A minibinder at the surface of a SUKH-4 immunity protein

The starting design is a 90-residue minibinder that lays three β-strands and their neighbouring loops against a SUKH-4 immunity protein from Streptosporangiaceae.

The target sequence, which may be one domain of the protein: MSPPDIAHHRGLVARWMRDPACVTWCSALDVAQAARCFGADPGAGVPMTFTDAEFEHYDEGRECVVIGSLDGWTLAIEPNGGEARSSGVLAALSRGGRALSLYWNGPVHVELNYAVQGRFVAEVPRSPVADWPAAIRDVVAPHLSGMTFPPDDRWRTDAFTLAARLSGTQLTDRWLETEHLRFVI

The starting binder sequence: MKYKGLEYEVIREEYSNSEYDLTKVSVFLLNKEGKIVGQREMEVVRYRDGEEEVVKIGDLRISKKYGEIELTKEDIEYFKKVLKKVAREE

Co-folded model of the target and the binder:
Amino acid sequence: MSPPDIAHHRGLVARWMRDPACVTWCSALDVAQAARCFGADPGAGVPMTFTDAEFEHYDEGRECVVIGSLDGWTLAIEPNGGEARSSGVLAALSRGGRALSLYWNGPVHVELNYAVQGRFVAEVPRSPVADWPAAIRDVVAPHLSGMTFPPDDRWRTDAFTLAARLSGTQLTDRWLETEHLRFVI
Amino acid sequence: MKYKGLEYEVIREEYSNSEYDLTKVSVFLLNKEGKIVGQREMEVVRYRDGEEEVVKIGDLRISKKYGEIELTKEDIEYFKKVLKKVAREE
Repeated sequence: MSPPDIAHHRGLVARWMRDPACVTWCSALDVAQAARCFGADPGAGVPMTFTDAEFEHYDEGRECVVIGSLDGWTLAIEPNGGEARSSGVLAALSRGGRALSLYWNGPVHVELNYAVQGRFVAEVPRSPVADWPAAIRDVVAPHLSGMTFPPDDRWRTDAFTLAARLSGTQLTDRWLETEHLRFVI
Repeated sequence: MKYKGLEYEVIREEYSNSEYDLTKVSVFLLNKEGKIVGQREMEVVRYRDGEEEVVKIGDLRISKKYGEIELTKEDIEYFKKVLKKVAREE
């Protein structure tokens, strides 16, 4: 039996997160500040669910990010995007705290990015934890129980679980069914 | 394409690299204005290492903003069957 949070994130990913996207957890910035880091106008947010933002991308080719509050952190999701993969963007998102982005395109093309206090720290492609840069291995070591980061799509669900443990947040169906602010970028 | 008057599109994509072959099939449900109001997808991944085939079918996702579509369980199963059929075709 998987630990409950691993099972939770496995279900969440299967229901919501199969198409390409980039999800970013920001510890210190609010929604407006995060929007500015993505190059968006913080006053131009439109209420929208993640699913509708993703459909808008398919219908119109719109590049966007959906940003909302999650358990005291700010969560940003870019449907079919990856701006928070950029070392500059993620570093900006980490000002005053930390930021972690998880990007995927396809079942096994995935990377985890980490930044602290305005500095980009590491990019971790799909790989065993033993191969990760030491700077991020030390940060994550207390949080790895029950996760093996296998070389298949479970790597991504382990990465979602890791992000949740590091941030003390839990992304839920309810959050994803709720409208947050969509910003054009 | 139509099912009980509901317009939909099916897109099949294939991608290959040194690690795997991927077939992705998406069904997009459309409203009368041609906007996407629903999606269901299926992925078939064949990994070269270990030669494993993994099949995953997502849940149907429906637009909150543009069309709360009322679909029966039979309707939902219809689109699942469409995905499976198209995934098997070349």

The binder's Phe28, Ile36 and Gln39 rest against a target helix bearing Phe55 and Tyr58, and its loop from Arg61 to Lys65 meets Asp52 and Glu54 on the same helix. Charged side chains on the strands pair with the target's Arg18, Asp19 and Asp153, while binder Tyr20, Leu22 and Val45 cover a target loop at Pro107 and Val108.

All structures and binding effects described here are computed, not measured. Each step mutates the binder and is compared with the reference, the best design up to that point.

Step 1 combines E43Y and R61E. Binder Glu43, on a strand, forms a salt bridge with target Arg18, and binder Arg61, in a loop, pairs with target Asp19 and Glu54. In a word, the prediction is worse, and by a wide margin. The variant cannot be placed reliably on the target. One mutation removes a charge pair and the other sets an acid beside two acids, so either could be responsible.

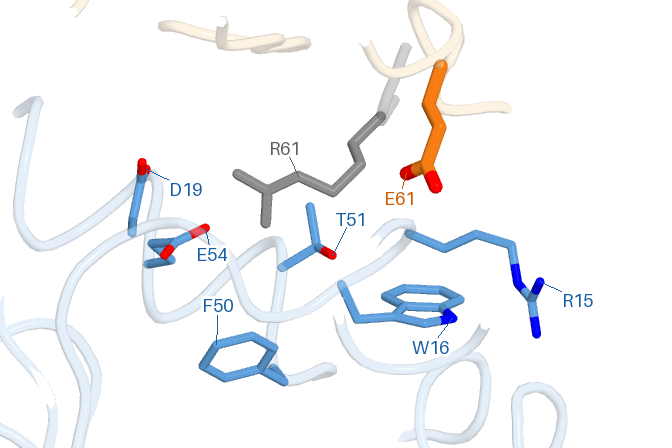
R61E overlaid on the reference pose near target Trp16, Asp19 and Glu54, with the old side chain gray, the new one orange and target residues blue. The close-ups each come from a single predicted structure, whose polar contacts are dashed; the text goes by what most predictions agree on, which may be fewer bonds.

Step 2 makes K56F. The binder's Lys56 extends from a strand to lie against target Arg18 and form a salt bridge with target Asp153. In simulations of the complex, the variant is predicted to bind far less favorably than the reference. No dependable arrangement emerges. Phenylalanine gives up a charge for a broad nonpolar face, but there are no contacts to show why that exchange costs so much in this sequence.

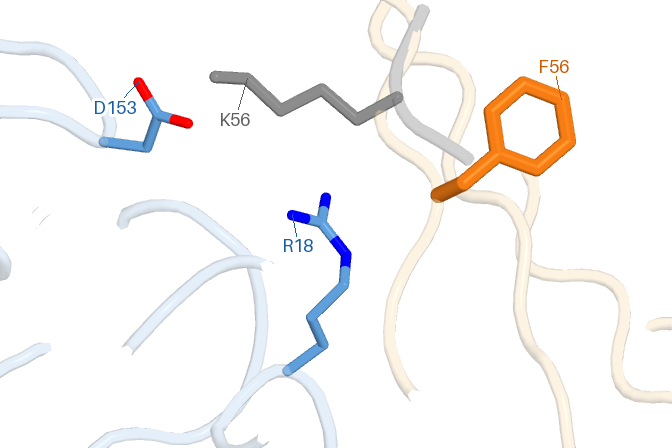
K56F overlaid on the reference pose beside target Arg18 and Asp153.

Step 3 introduces G58N at a binder loop glycine that only grazes target Ala14 and Arg18. Relative to the reference, the mutation makes the predicted interaction much weaker. The binder's position becomes uncertain. The loop may need a backbone conformation that glycine adopts most easily, or it may lack room for a side chain.

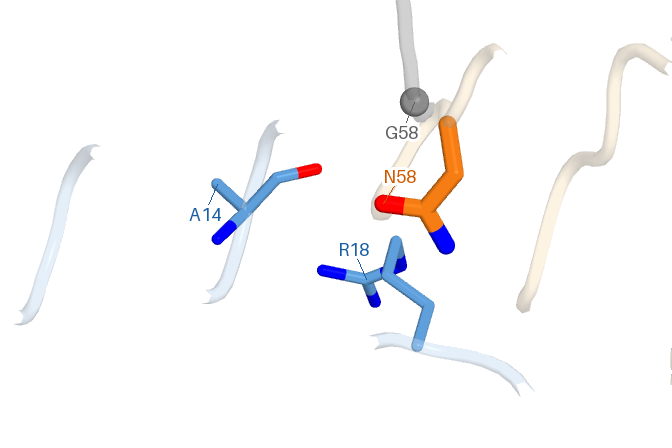
G58N overlaid on the reference pose near target Ala14 and Arg18.

Step 4 makes E43N, replacing the binder glutamate that pairs with target Arg18. It would seem that the mutation leaves predicted affinity far lower. The complex has no well-defined geometry. Asparagine is shorter and neutral, and both it and the earlier tyrosine remove the carboxylate, which suggests that this position needs a negative charge within reach of the arginine.

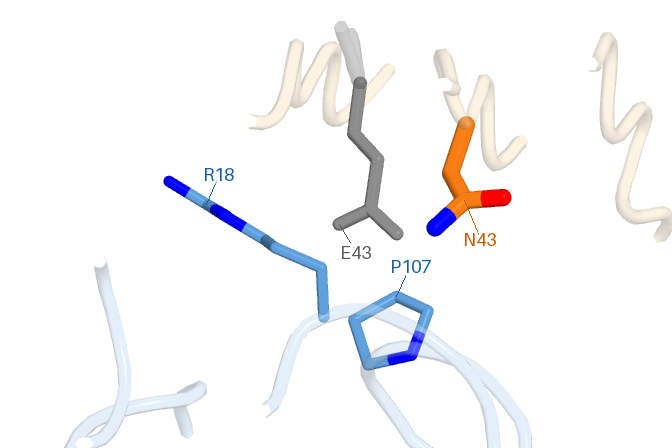
E43N with target Arg18 and Pro107.

Step 5 combines E14D and V54D, at two binder strand positions that make no lasting contact with the target. Computed binding by the variant surpasses that of the reference. Binder Asp14 still has no steady partner, binder Asp54 lies near the like-charged target Asp153, and binder Lys64 gains contact with target Glu179. Bringing two acids together would ordinarily be unfavorable, so the local contacts do not explain the gain, and neither mutation can be credited alone. Both are carried forward in the new reference.

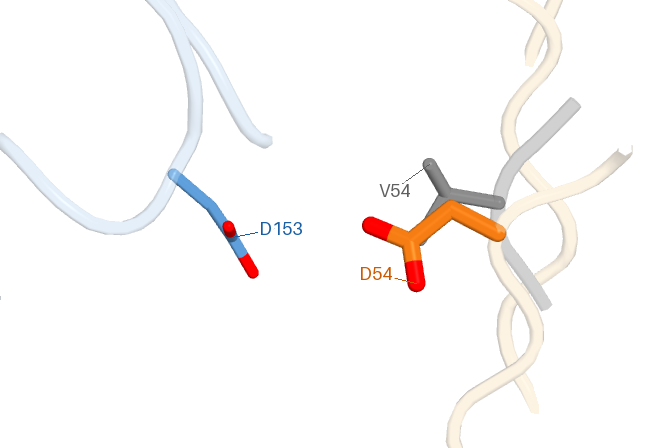
V54D with target Asp153.

Step 6 makes K65L in a binder loop, where Lys65 forms a backbone hydrogen bond to target Asp52. The short verdict from the prediction is much worse. No trustworthy placement is found. Leucine could in principle keep a backbone bond, so the loss may instead reflect the removal of a flexible, positive side chain from beside an acidic helix.

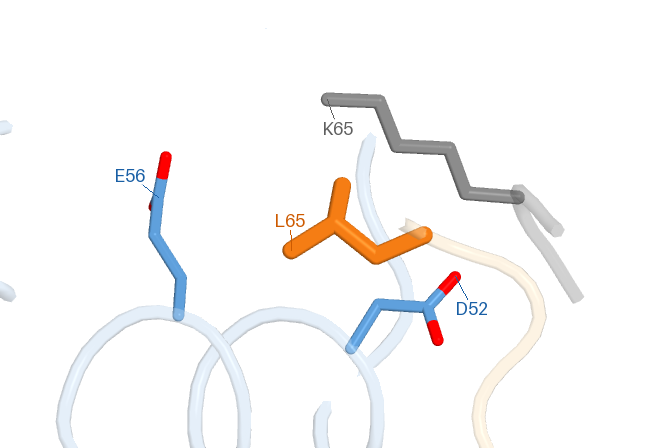
K65L with target Asp52 and Glu56.

Step 7 pairs G38L with K65H. Binder Gly38, on a strand, lightly brushes target Phe55, while binder Lys65 bonds through its backbone to target Asp52. In the simulated complex, this variant is expected to bind much less favorably than the reference. Its contacts cannot be assigned with confidence. Leucine may crowd the aromatic ring, and the mostly neutral histidine gives up the same charge as K65L, but the two effects cannot be separated.

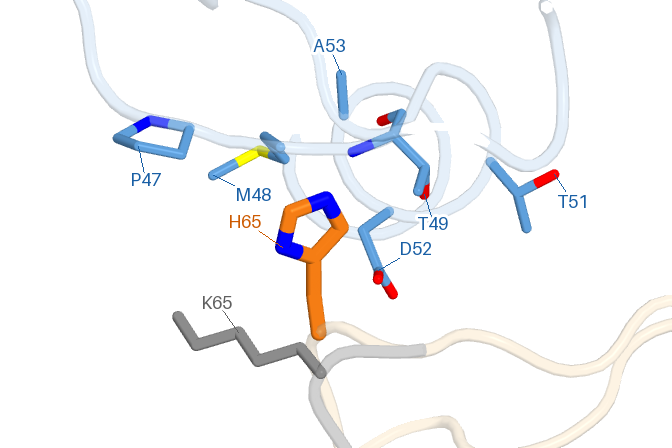
K65H overlaid on the reference pose near target Thr49, Thr51 and Asp52.

Step 8 combines E41D and K56L, both on strands. In the reference, binder Glu41 lies against target Arg18 and forms a salt bridge with it, close to target Asp19, and binder Lys56 pairs with target Asp153. Together the mutations make the modelled interaction neither clearly stronger nor weaker. Binder Asp41 loses the arginine but remains near target Asp19, binder Leu56 just reaches target Arg18, and binder Asp54 is no longer close to target Asp153. Relief of that repulsion may offset the two lost salt bridges, or the bridges may contribute little here. Neither mutation is kept.

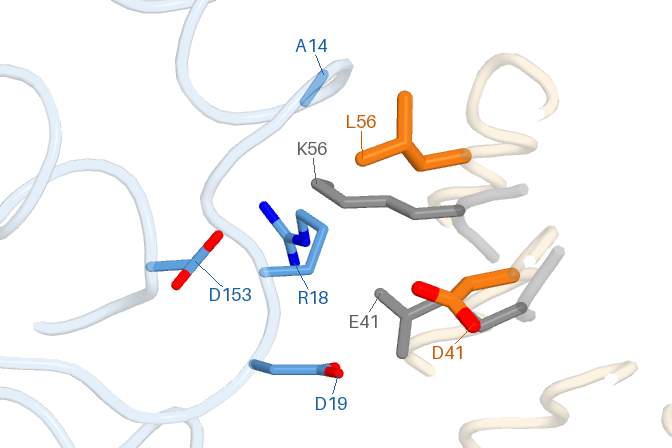
E41D and K56L with target Ala14, Arg18, Asp19 and Asp153.

Step 9 joins G38I to R61K. Binder Gly38 skims target Phe55, while binder Arg61 in this reference rests on target Trp16, hydrogen-bonds to target Thr51 and pairs with target Glu54. The mutations appear to leave computed affinity far lower. The variant has no settled position. Lysine preserves the charge but lacks the flat guanidinium group that lets arginine serve several partners, which may matter. Crowding by isoleucine is also plausible.

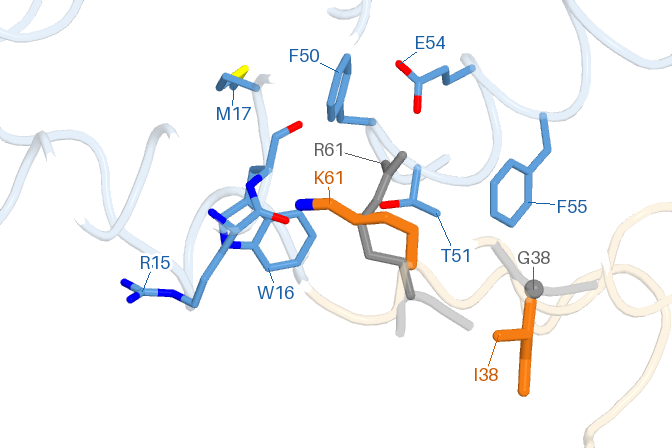
R61K and G38I overlaid on the reference pose near target Trp16, Thr51, Glu54 and Phe55.

Step 10 alters adjacent loop residues with G58Y and D59L. Binder Gly58 makes glancing contact with target Ala14 and Arg18, as binder Asp59 does with target Arg15. Predicted binding by the variant trails far behind that of the reference. No reliable complex results. As with G58N, a side chain in place of glycine may distort the loop, although losing an acid near a target arginine could also contribute.

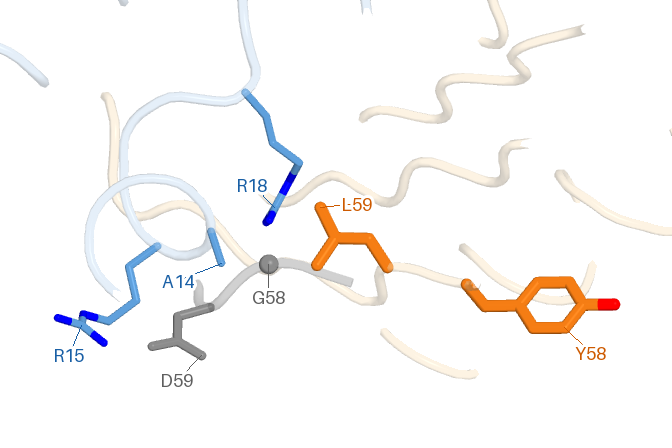
D59L and G58Y overlaid on the reference pose near target Ala14, Arg15 and Arg18.

Step 11 makes Y20F, removing the hydroxyl from a binder strand tyrosine that lies against target Pro107 and Val108. Summed up briefly, the predicted result is far worse. Phenylalanine retains both contacts, while elsewhere binder Arg61 loses its contact with target Trp16. The local contacts do not account for so large a loss, though the distant change could reflect a shift in how the binder sits.

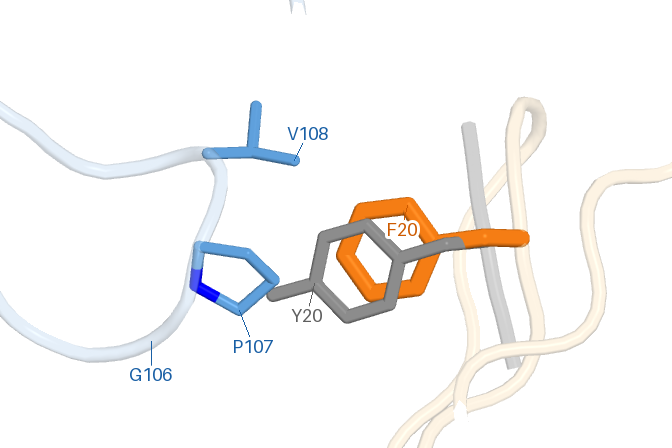
Y20F with target Gly106, Pro107 and Val108.

Step 12 combines G38Y and K56M. Binder Gly38 sits at the edge of target Phe55, and binder Lys56 is paired with target Asp153. In simulations, the variant's computed binding is far less favorable than that of the reference. Its orientation on the target is unresolved. Leucine is tolerated at binder position 56 alongside E41D, whereas every variant with a bulky residue at binder position 38 has fared badly. Crowding at the glycine is thus the likelier cause, although that residue has never been changed alone.

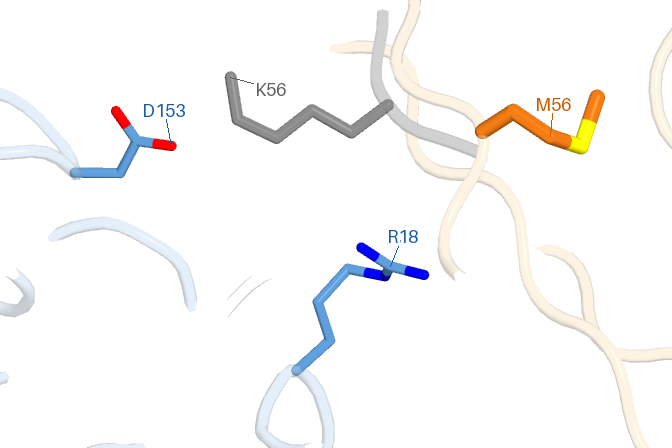
K56M overlaid on the reference pose beside target Arg18 and Asp153.

Step 13 pairs I36N with Q39R. Binder Ile36, in a loop, nestles against target Phe55, Tyr58 and Asp59 and makes a backbone hydrogen bond to that aspartate. Binder Gln39, on a strand, hydrogen-bonds to target Asp19 and touches target Phe55. Relative to the reference, the mutations make the computed interaction much weaker.

Binder Asn36 adds a hydrogen bond to target Asp59 but loses target Tyr58. Binder Arg39 forms a salt bridge with target Asp19, meets both aromatic rings and hydrogen-bonds to the tyrosine. Elsewhere, binder Glu41 loses its salt bridge to target Arg18, binder Arg61 its hydrogen bond to target Thr51, and binder Lys64 its contact with target Glu179. The new polar bonds probably fail to repay the loss of nonpolar cover and the disturbance farther along the interface.

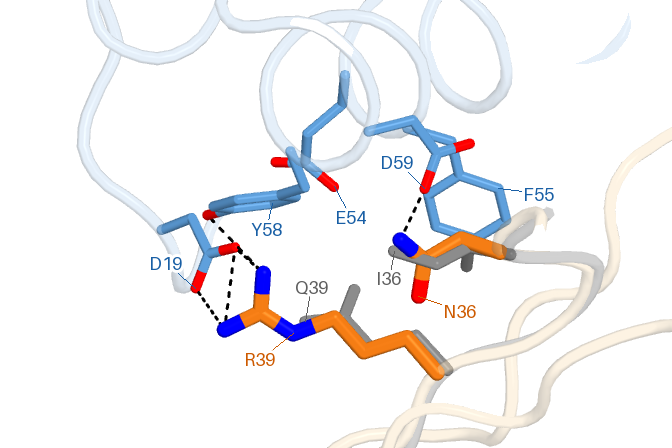
I36N and Q39R with target Asp19, Phe55, Tyr58 and Asp59.

Step 14 makes Y47Q at a binder strand tyrosine that leans on target Asp152. The mutation seems to leave expected affinity lower. Glutamine holds no steady contact with the target, presumably because its narrow, flexible side chain cannot replace the surface of the ring.

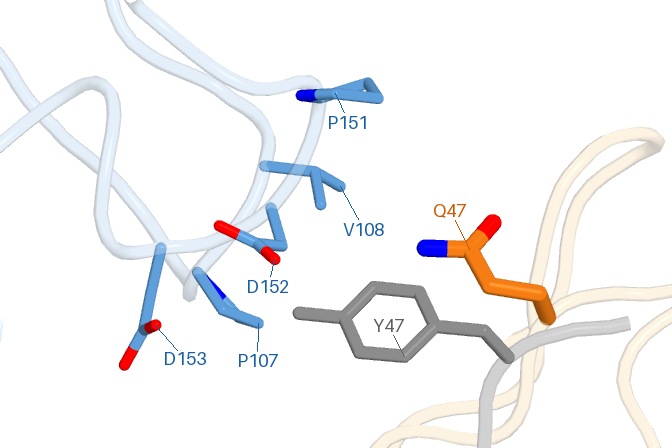
Y47Q with target Pro107, Val108, Asp152 and Asp153.

Step 15 introduces S63H. Binder Ser63, in a loop, hydrogen-bonds to target Asp52 and sits against target Phe55. Modelled binding by the variant falls far short of that of the reference. No convincing fit is obtained. An imidazole ring is probably too large to reproduce the serine's hydrogen bond so close to the helix.

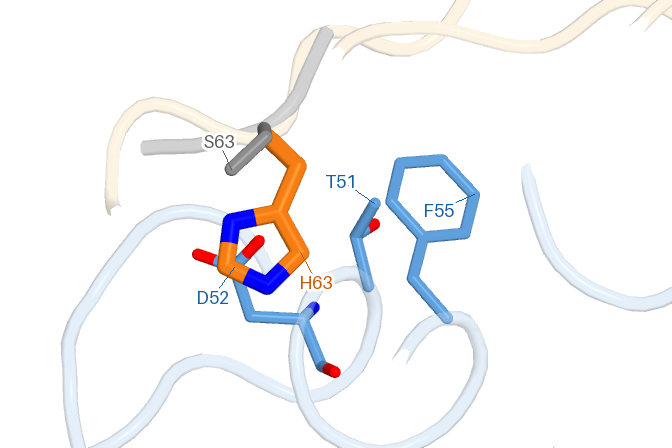
S63H overlaid on the reference pose near target Thr51, Asp52 and Phe55.

Step 16 makes L22P at a binder strand leucine in contact with target Pro107. Put briefly, the prediction is much worse. The binder can no longer be positioned with confidence. Proline lacks an amide hydrogen and restricts the backbone, so it may disrupt the sheet as well as the local contact.

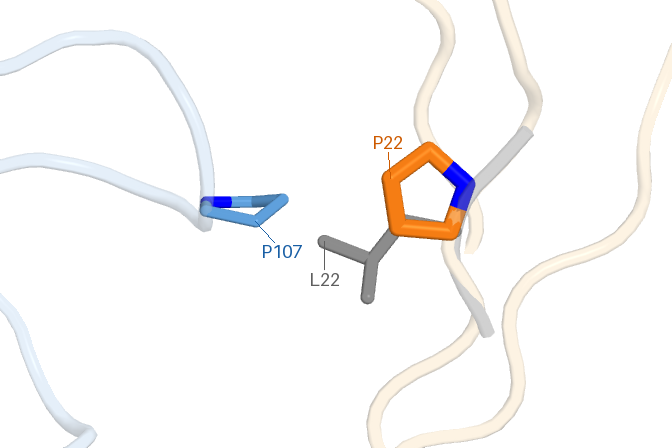
L22P overlaid on the reference pose beside target Pro107.

Step 17 makes K56F in the reference that carries E14D and V54D, where binder Lys56 forms a salt bridge with target Asp153. In simulations of the complex, the variant is predicted to bind more favorably than the reference. Binder Phe56 lies against both target Arg18 and target Asp153. Binder Glu41 loses its salt bridge to that arginine, and binder Asp54 is no longer near that aspartate.

The ring may offer the arginine a broader surface than leucine does, while the separation of the two acids may ease a repulsion. Because the same mutation is strongly unfavorable in step 2, its predicted benefit appears to depend on E14D, V54D or both, for reasons the contacts leave open. K56F is carried forward.

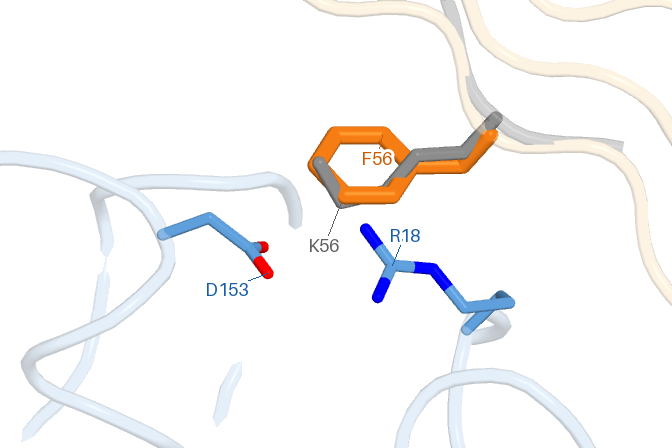
K56F with target Arg18 and Asp153.

The best design overall contains E14D, V54D and K56F. It has a confidently modelled interface and is predicted to bind far better than the starting design.

Its sequence: MKYKGLEYEVIREDYSNSEYDLTKVSVFLLNKEGKIVGQREMEVVRYRDGEEEDVFIGDLRISKKYGEIELTKEDIEYFKKVLKKVAREE

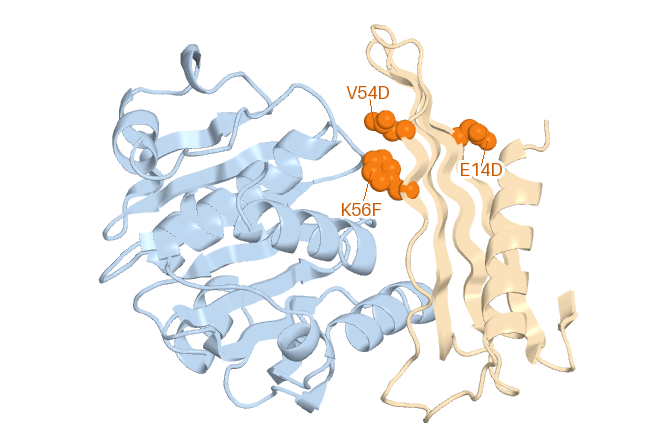
The whole final complex, with the target pale blue, the binder pale orange and the side chains changed by E14D, V54D and K56F as orange spheres.

Against this target, the predictions favor a binder that matches charges while fitting closely to the exposed rings. Along the target helix that includes Asp52, Glu54, Phe55 and Tyr58, they favor the binder's small hydrogen-bonding Ser63 and positive Lys65. They also favor its Arg61, nonpolar Ile36 and neutral Gln39 there, although that evidence comes from paired mutations. Near target Pro107, Val108 and Asp152, the preferred binder residues are tyrosines at positions 20 and 47 and leucine at 22. Target Arg18 is best met by glutamate at binder position 43 and phenylalanine at 56, the latter favored only in the design with aspartates at 14 and 54.

The predictions argue against proline in the binder strand at position 22, bulk at 63, loss of charge at 43 or 65, and larger residues in place of the binder's Gly58 and probably Gly38. They also caution that extra polar bonds need not improve an interface, that removing a single hydroxyl can be costly, and that the effect of a mutation can reverse when the surrounding sequence changes.